# Nanobody mutations against a Puccinia graminis hydrophobin

The target is a hydrophobin from Puccinia graminis f. sp. tritici.

Target sequence: MQLYQSNLLAVMMVLVGITSAKFPCPGEKSYGGCGVEDKNGGRATMIMTPAYSSSRGSFTCAKIKVNNEYSKVAACCVPTAMDKLDPAIGGKRLAMGDYHNMCNFVSDVANPPQ

Starting nanobody, numbered sequentially along the chain: QVQLVETGGGLVQAGGSLRLSCVASGGTFRPAEVGWFRQAPGKERDFVAGINWSGSSTYYQDSVKGRFTISRDNAKNTVYLQMNSLKPEDTAVYYCKASFQSVSNEYTSLVVWGRGTLVTVSS

Modelled complex:
């Protein structure tokens, strides 16, 4: 049996995660977002900020910093996940339950080191 | 196409344990972010536990932290939820959700939900 589809999926997904390409957000969760996990006090939160949008609704998280770190997560979210940003951290701090309820994961973000 | 099937639900006494399994068919959890959600009667579906694609980070709703453990076995395309010290308020239908990119729709996020498995905790 040809394993083309399974091997191709693994290779394609690895390449997409490494190169940090643009991503669309079709459907109801239509706002691209970029996030970093923060485990302050042992309680994990996700700090989300809007992705850069390009023409026609594509998004990118390349070179976006949140809470003084390059973003590590790209996701498609409802708009309230990334409204009323806290300027001290450059994003909106979400409890992990809220992040998981409001957003769909797209990919890891590949950014150069600082 | 990817399908998720939850198993392991059932009736258990308070203080007991159950292990839920979420098995993917027609696909793989790599590089998925996988979560368990639950819906109690009359409530909205709510997050319980999650694991990122590397398996190195896990997340828990406060009410289950210390009692529930999420884990992943990529060789079996399976995510587990070990539920210990169960309480009547844990009674719900438990759903598995996976998010990952689809190769067929380049850069499109694919979200899949399971059909759910019922957990009933009696006092």

All structures and binding effects here are computed predictions that experiments would have to confirm.

## Round 1: W53S

The predicted outcome of W53S is a loss of binding relative to the starting design. In CDR2, W53 rests against target F105 and D108 and hydrogen bonds to D108. Serine gives up the broad indole surface, a plausible cost, but the variant has no reliable pose in which to check this.

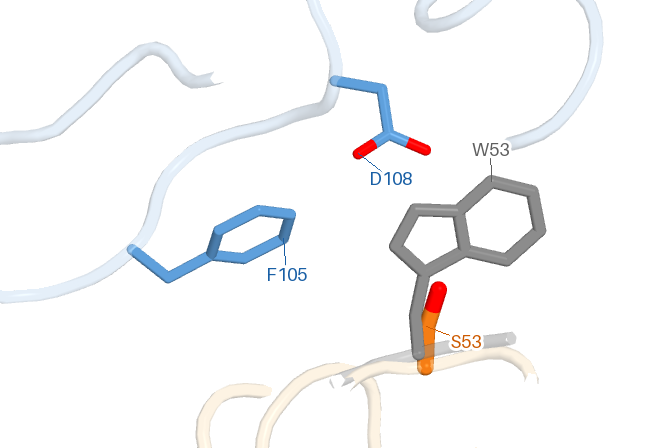
W53S overlaid on the earlier pose, with the old side chain gray, the new one orange, and target F105 and D108 blue. Dashes in these pictures mark polar contacts in a single prediction; the text follows the consensus of the predictions, so the two can differ.

## Round 2: S57I+S109A

Modelled engagement of the target wanes with S57I+S109A. S57 in CDR2 only grazes target E37 and K39, while S109 in CDR3 lies against target V106 and hydrogen bonds to the backbone of F105. Both mutations remove a hydroxyl, but the variant cannot be placed with confidence and their effects cannot be separated.

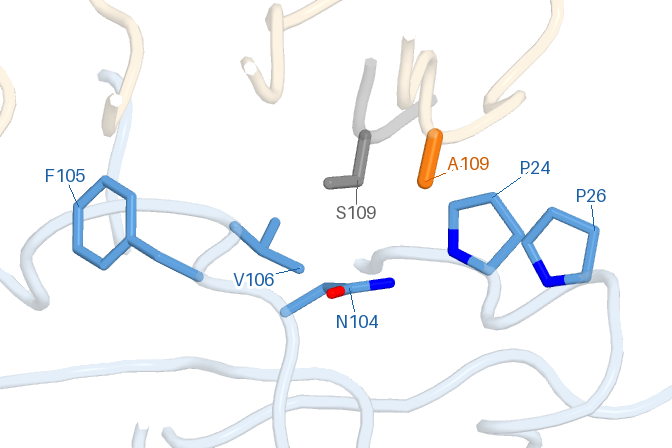
S109A with target P24, P26, N104, F105 and V106.

## Round 3: S99Y

The binder bearing S99Y is predicted to underperform the starting design. S99 in CDR3 already sits against target F105, so there may be too little room for an added ring. Crowding remains an inference, since the variant's pose is uncertain.

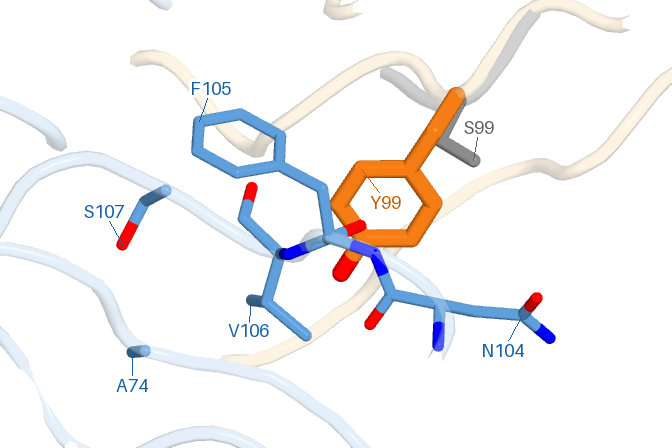
S99Y overlaid on the earlier pose, near target N104, F105, V106 and S107.

## Round 4: P31Y

The P31Y variant is a stronger predicted binder than the starting design and becomes the best design so far. P31 in CDR1 has no lasting contact with the target, and tyrosine only brushes target F105. So light a contact hardly explains the gain. Replacing the rigid proline may instead let the loop settle differently.

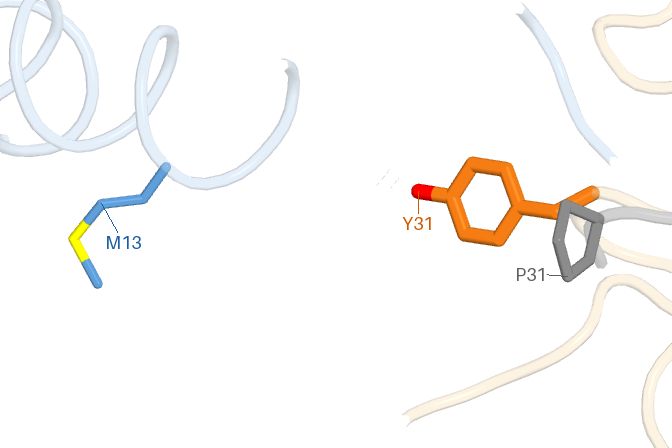
P31Y with target M13.

## Round 5: S56G+K97E+S109N

The computed outcome of S56G+K97E+S109N is a large loss of binding, with no dependable pose. Beforehand, S56 in CDR2 skims target K39, binder S109 meets target V106, and K97 in CDR3 hydrogen bonds to target N104. K97 also lies near the positive target K29, so a charge reversal looks attractive on paper, but any such benefit fails to show in this combination.

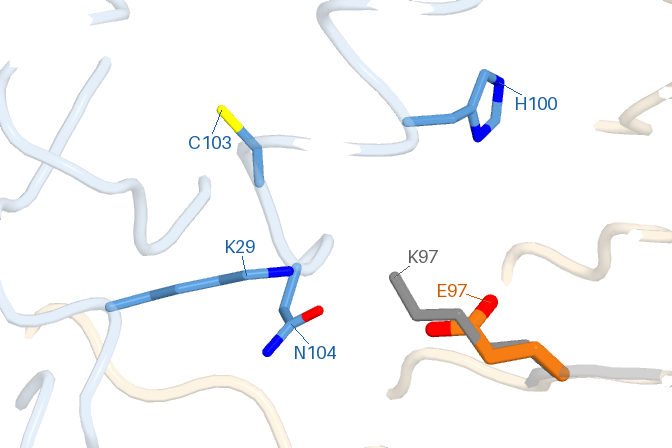
K97E overlaid on the earlier pose, near target K29, H100, C103 and N104.

## Round 6: K97I

Predicted engagement of the target falls sharply with K97I. Isoleucine removes the like charge near target K29, but it cannot make lysine's hydrogen bond to target N104. No trustworthy pose emerges, though this single mutation suggests that lysine's reach and polar tip are worth more than relief from repulsion.

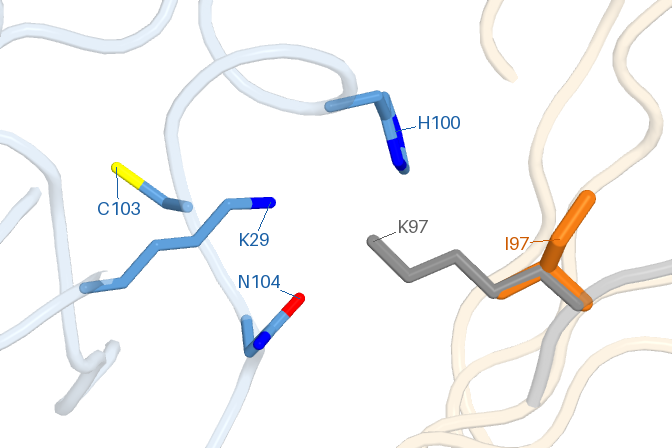
K97I overlaid on the earlier pose, near target K29, H100, C103 and N104.

## Round 7: W53S+S99N

The binder bearing W53S+S99N is expected to underperform the best design so far by a wide margin. Binder W53 and S99 both lean on target F105, and W53 also reaches target D108. Shrinking one neighbour of that phenyl ring while enlarging the other may spoil the fit, although the new contacts cannot be resolved.

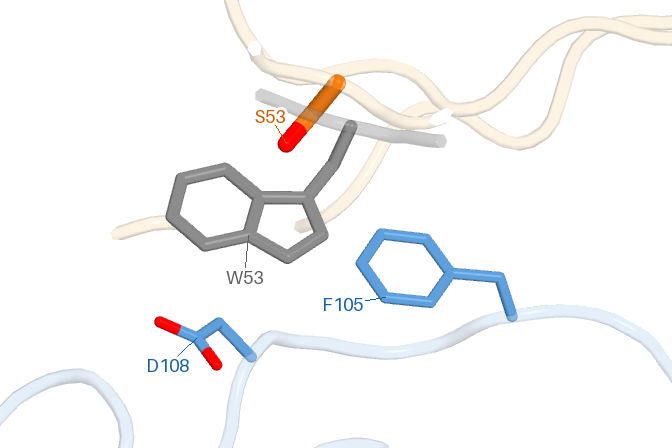
W53S overlaid on the earlier pose, beside target F105 and D108.

## Round 8: Q101E+S109G

The Q101E+S109G variant is a much weaker predicted binder than the best design so far. In CDR3, Q101 lies against target F105 and S107, and S109 against target V106. Glutamate could be repelled by nearby target D108, while glycine removes a side chain and may loosen the loop. Without a settled pose, both explanations stay tentative.

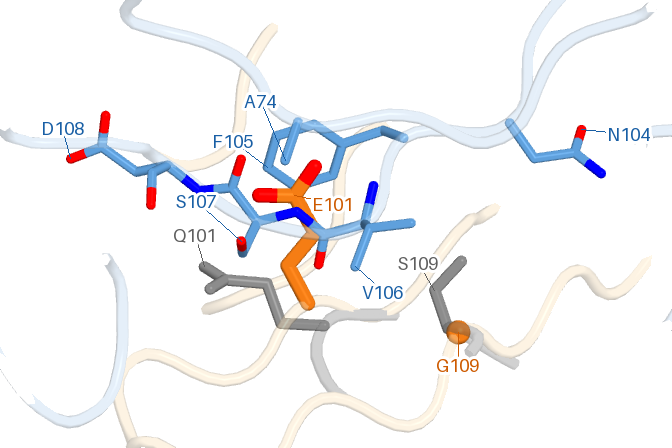
Q101E+S109G overlaid on the earlier pose, along target N104 through D108.

## Round 9: G50S+S99F+Q101H

The modelled outcome of G50S+S99F+Q101H is a large loss of binding. G50 in CDR2 just reaches target H100, while binder S99 and Q101 contact target F105, with Q101 also meeting S107. The variant has no convincing pose. Added bulk at binder position 99 again accompanies a loss, but either other mutation could contribute.

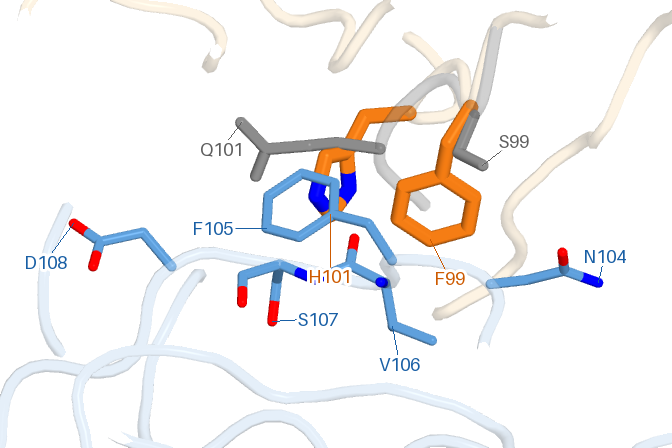
S99F+Q101H overlaid on the earlier pose, along target N104 through D108.

## Round 10: W53S+E106Q

Predicted engagement of the target intensifies greatly with W53S+E106Q, and both mutations join P31Y in the best design so far. Binder S53 keeps contact with target F105 and hydrogen bonds to D108, where tryptophan in the preceding design offers only packing. In CDR3, E106 grazes target K22, whereas Q106 has no steady partner.

W53S fares poorly alone in round 1 and with S99N in round 7, which points toward E106Q or the combination. Removing a negative charge may help CDR3 approach the region around target D108, but E106Q is never tested alone.

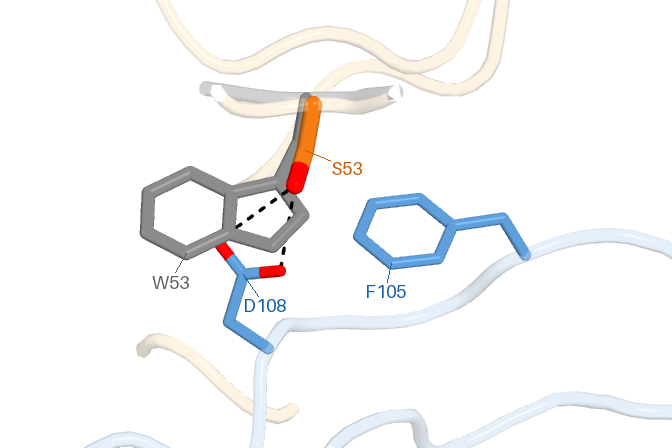
W53S with target F105 and D108.

## Round 11: S109T

The binder bearing S109T is computed to fall far short of the best design so far. Threonine still touches target V106, but the pose shifts and serine's hydrogen bond to the target F105 backbone disappears. Since both residues carry a hydroxyl, the likely problem is the extra methyl group branching close to the main chain.

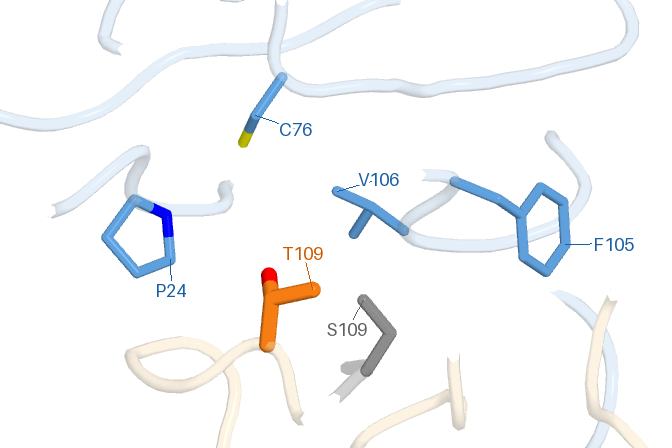
S109T with target P24, C76, F105 and V106.

## Round 12: Y59E+N105R

The Y59E+N105R variant is a far weaker predicted binder than the best design so far. Y59 in CDR2 hydrogen bonds to target E37 and nestles against E37, A44 and M96, while N105 in CDR3 has no regular contact. Placing glutamate beside target E37 probably creates repulsion, but the pose is unreliable and the arginine may share responsibility.

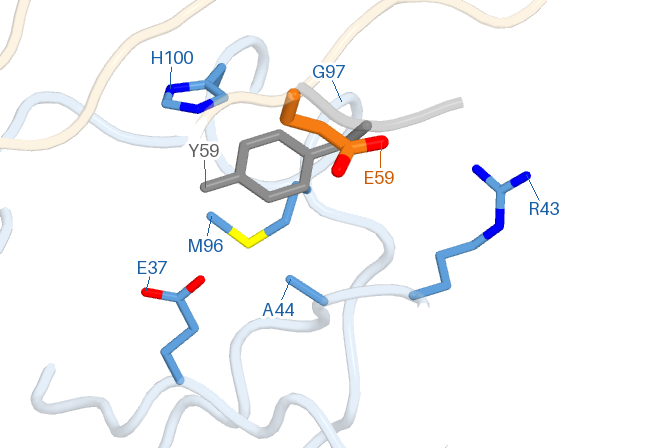
Y59E with target E37, R43, A44, M96 and H100.

## Round 13: Y59H

The predicted outcome of Y59H is a gain in binding, and the mutation is carried forward. Histidine preserves the hydrogen bond to target E37 and the contact with M96, gives up A44, and adds a hydrogen bond to target H100. As the pose shifts, binder S57 switches its hydrogen bond from target K39 to E37. A compact ring with two nitrogens seems well suited to this polar patch.

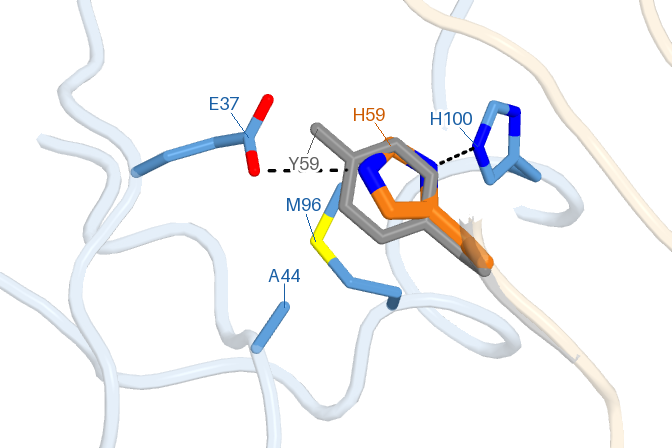
Y59H near target E37, A44, M96 and H100, with the earlier binder overlaid on the new pose.

## Round 14: Y31I+S102N

Modelled engagement of the target persists essentially unchanged with Y31I+S102N, and the pair is not kept. The faint contacts of binder Y31 with target F105 and of CDR3 S102 with target V16 vanish.

In the shifted pose, binder A32 meets target F105, binder Y107 meets target F23, and binder K97 hydrogen bonds to the target H100 backbone. Hydrogen bonds are lost from framework D46 and the F47 backbone to target N101, and from binder H59 to target H100. These changes may roughly cancel.

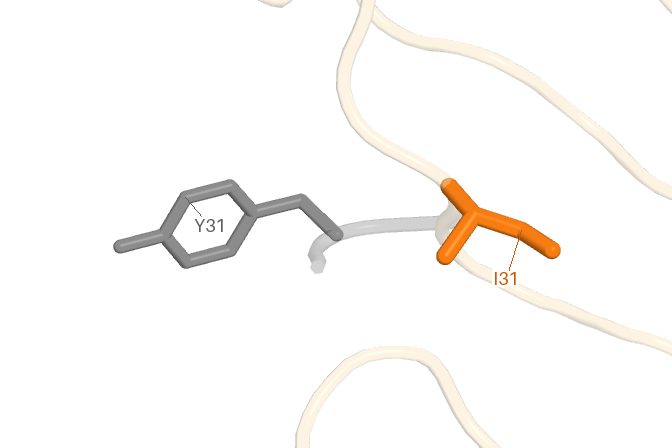
Y31I with the earlier binder overlaid on the new pose and no target residue close enough to draw.

## Round 15: F29Y+Y31L+T108L

The binder bearing F29Y+Y31L+T108L is predicted to outperform the best design so far, and all three mutations are kept. None of the new side chains holds a steady target contact. F29 in CDR1 has none to begin with, while binder position 31 loses its light touch on target F105 and CDR3 position 108 leaves target P24.

The pose shifts, bringing binder A32 against target F105 and letting binder K97 and Q101 hydrogen bond to the target backbone at H100 and V106, respectively. Binder S53 leaves target F105, and the framework hydrogen bonds to target N101 disappear. The benefit appears indirect, perhaps through loop shape, and cannot be assigned to one mutation.

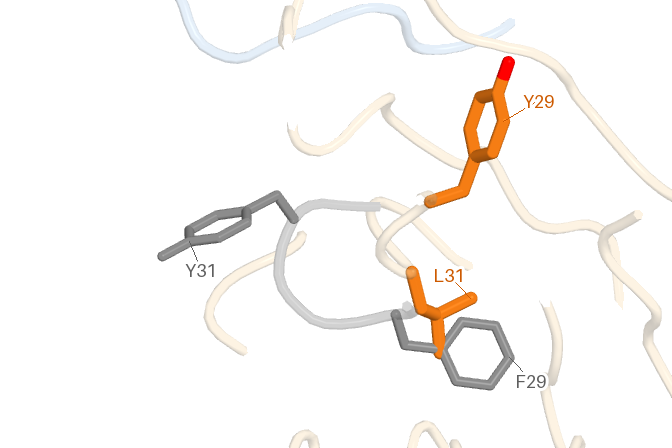
F29Y+Y31L with the earlier binder overlaid on the new pose and no target residue close enough to draw.

## Round 16: Y107D

The Y107D variant is expected to be a much weaker binder than the best design so far. Y107 in CDR3 spans target S20, A21, F23 and S107, whereas aspartate reaches only A21. Binder S99 and Q101 also lose hydrogen bonds along target F105 through S107. A short, charged side chain seems unable to cover this partly nonpolar surface or support the neighbouring loop.

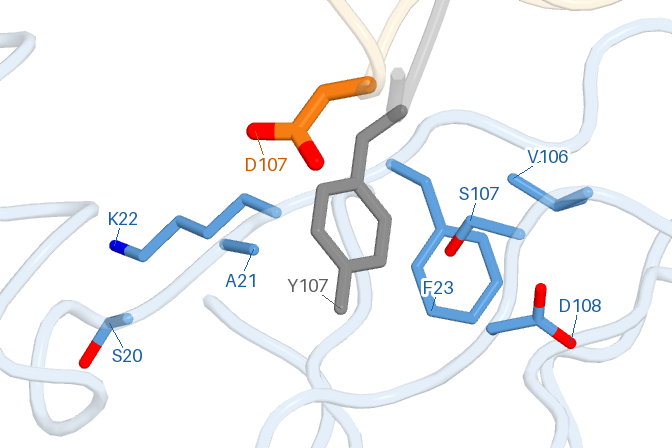
Y107D with target S20, A21, K22, F23 and S107.

## Round 17: Y107L

The computed outcome of Y107L is a loss of binding, though a smaller one than with aspartate. Leucine retains target A21 and F23 but misses S20 and S107. Hydrogen bonds also disappear from binder S99 to the target F105 backbone, and from binder Q106 to target S107 and the D108 backbone. Hydrophobic bulk apparently supplies only part of what tyrosine offers.

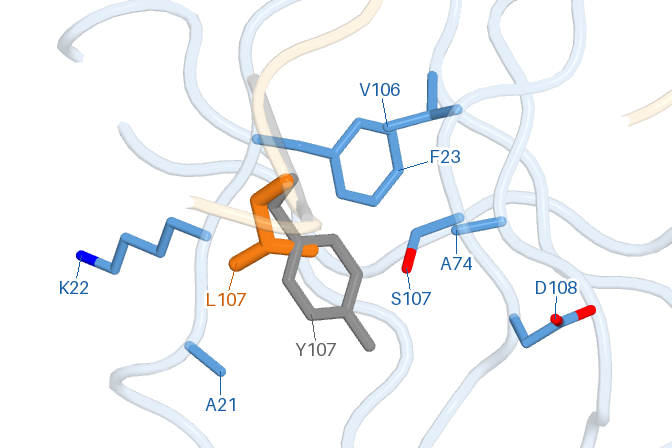
Y107L with target A21, F23, V106, S107 and D108.

## Round 18: S109A

Predicted engagement of the target stays about the same with S109A, which is not adopted. Serine and alanine both rest against target V106. By this stage binder S109 has no hydrogen bond to the target F105 backbone, which may explain why its hydroxyl is dispensable here.

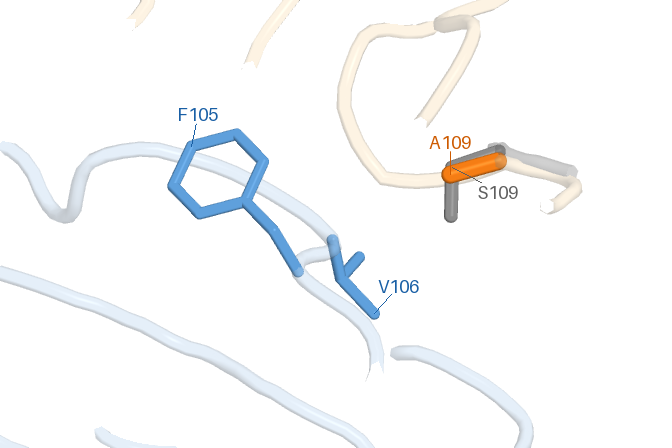
S109A with target F105 and V106.

## Round 19: S109R

The binder bearing S109R is predicted to underperform the best design so far severely. Arginine maintains contact with target V106, but binder Q101 loses its hydrogen bonds to target S107 and the V106 backbone, and binder H59 loses its packing against target E37. Accommodating the long, charged side chain probably disturbs the surrounding fit, and serine stays.

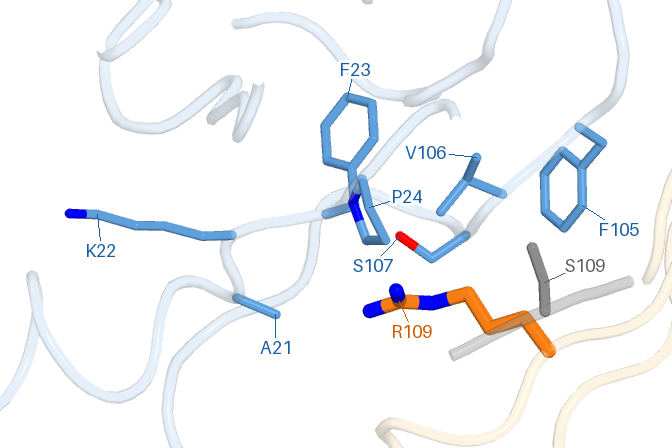
S109R with target A21 through P24 and F105 through S107.

## The design with F29Y+P31L+W53S+Y59H+E106Q+T108L

The best design overall comes from round 15. It is predicted to bind far better than the starting nanobody, and its interface is modelled with confidence.

Final sequence: QVQLVETGGGLVQAGGSLRLSCVASGGTYRLAEVGWFRQAPGKERDFVAGINSSGSSTHYQDSVKGRFTISRDNAKNTVYLQMNSLKPEDTAVYYCKASFQSVSNQYLSLVVWGRGTLVTVSS

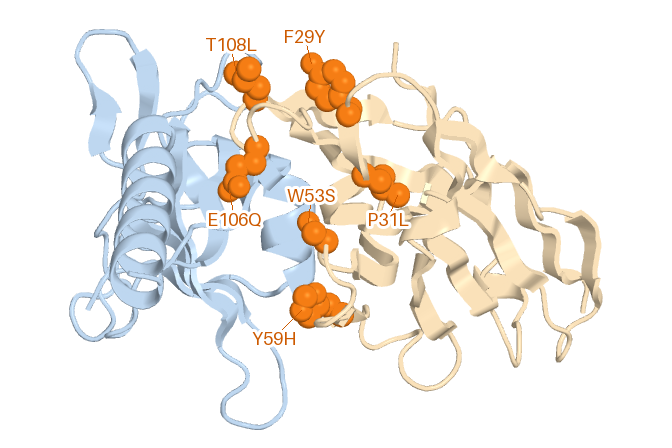
The whole final complex, with the target pale blue, the binder pale orange, and side chains that differ from the start as orange spheres.

The predictions favor a binder whose CDR3 follows the target strand from C103 to D108 with hydrogen bonds. Binder K97 bonds to target N104 and the backbone of H100 and C103, and binder S99 to the target F105 backbone. Binder Q101 and Q106 both bond to target S107, and reach the target backbone at V106 and D108, respectively. This argues for lysine at 97 despite nearby target K29, a small polar residue at 99, and neutral amides at 101 and 106.

Around that strand, the models favor tyrosine at binder 107 to cover target S20, A21 and F23, and serine or alanine at binder 109 against target V106. In CDR2, histidine at 59 and serine at 57 suit target E37. Further support comes from positions never varied: binder A32 and E33 meet target F105, E33 also bonds to target Y99, framework F37 and F47 lie against target H100, and binder V111 meets target N104.

The predictions disfavor isoleucine at binder 97, an aromatic ring at 99, aspartate or leucine at 107, and branched or long side chains at 109. Glutamate at 59 or 101 is also suspect, though tested only in combinations. Serine at 53 is favored only alongside E106Q, and the changes at 29, 31 and 108 are favored as a set without steady contacts of their own, so each group is best kept together.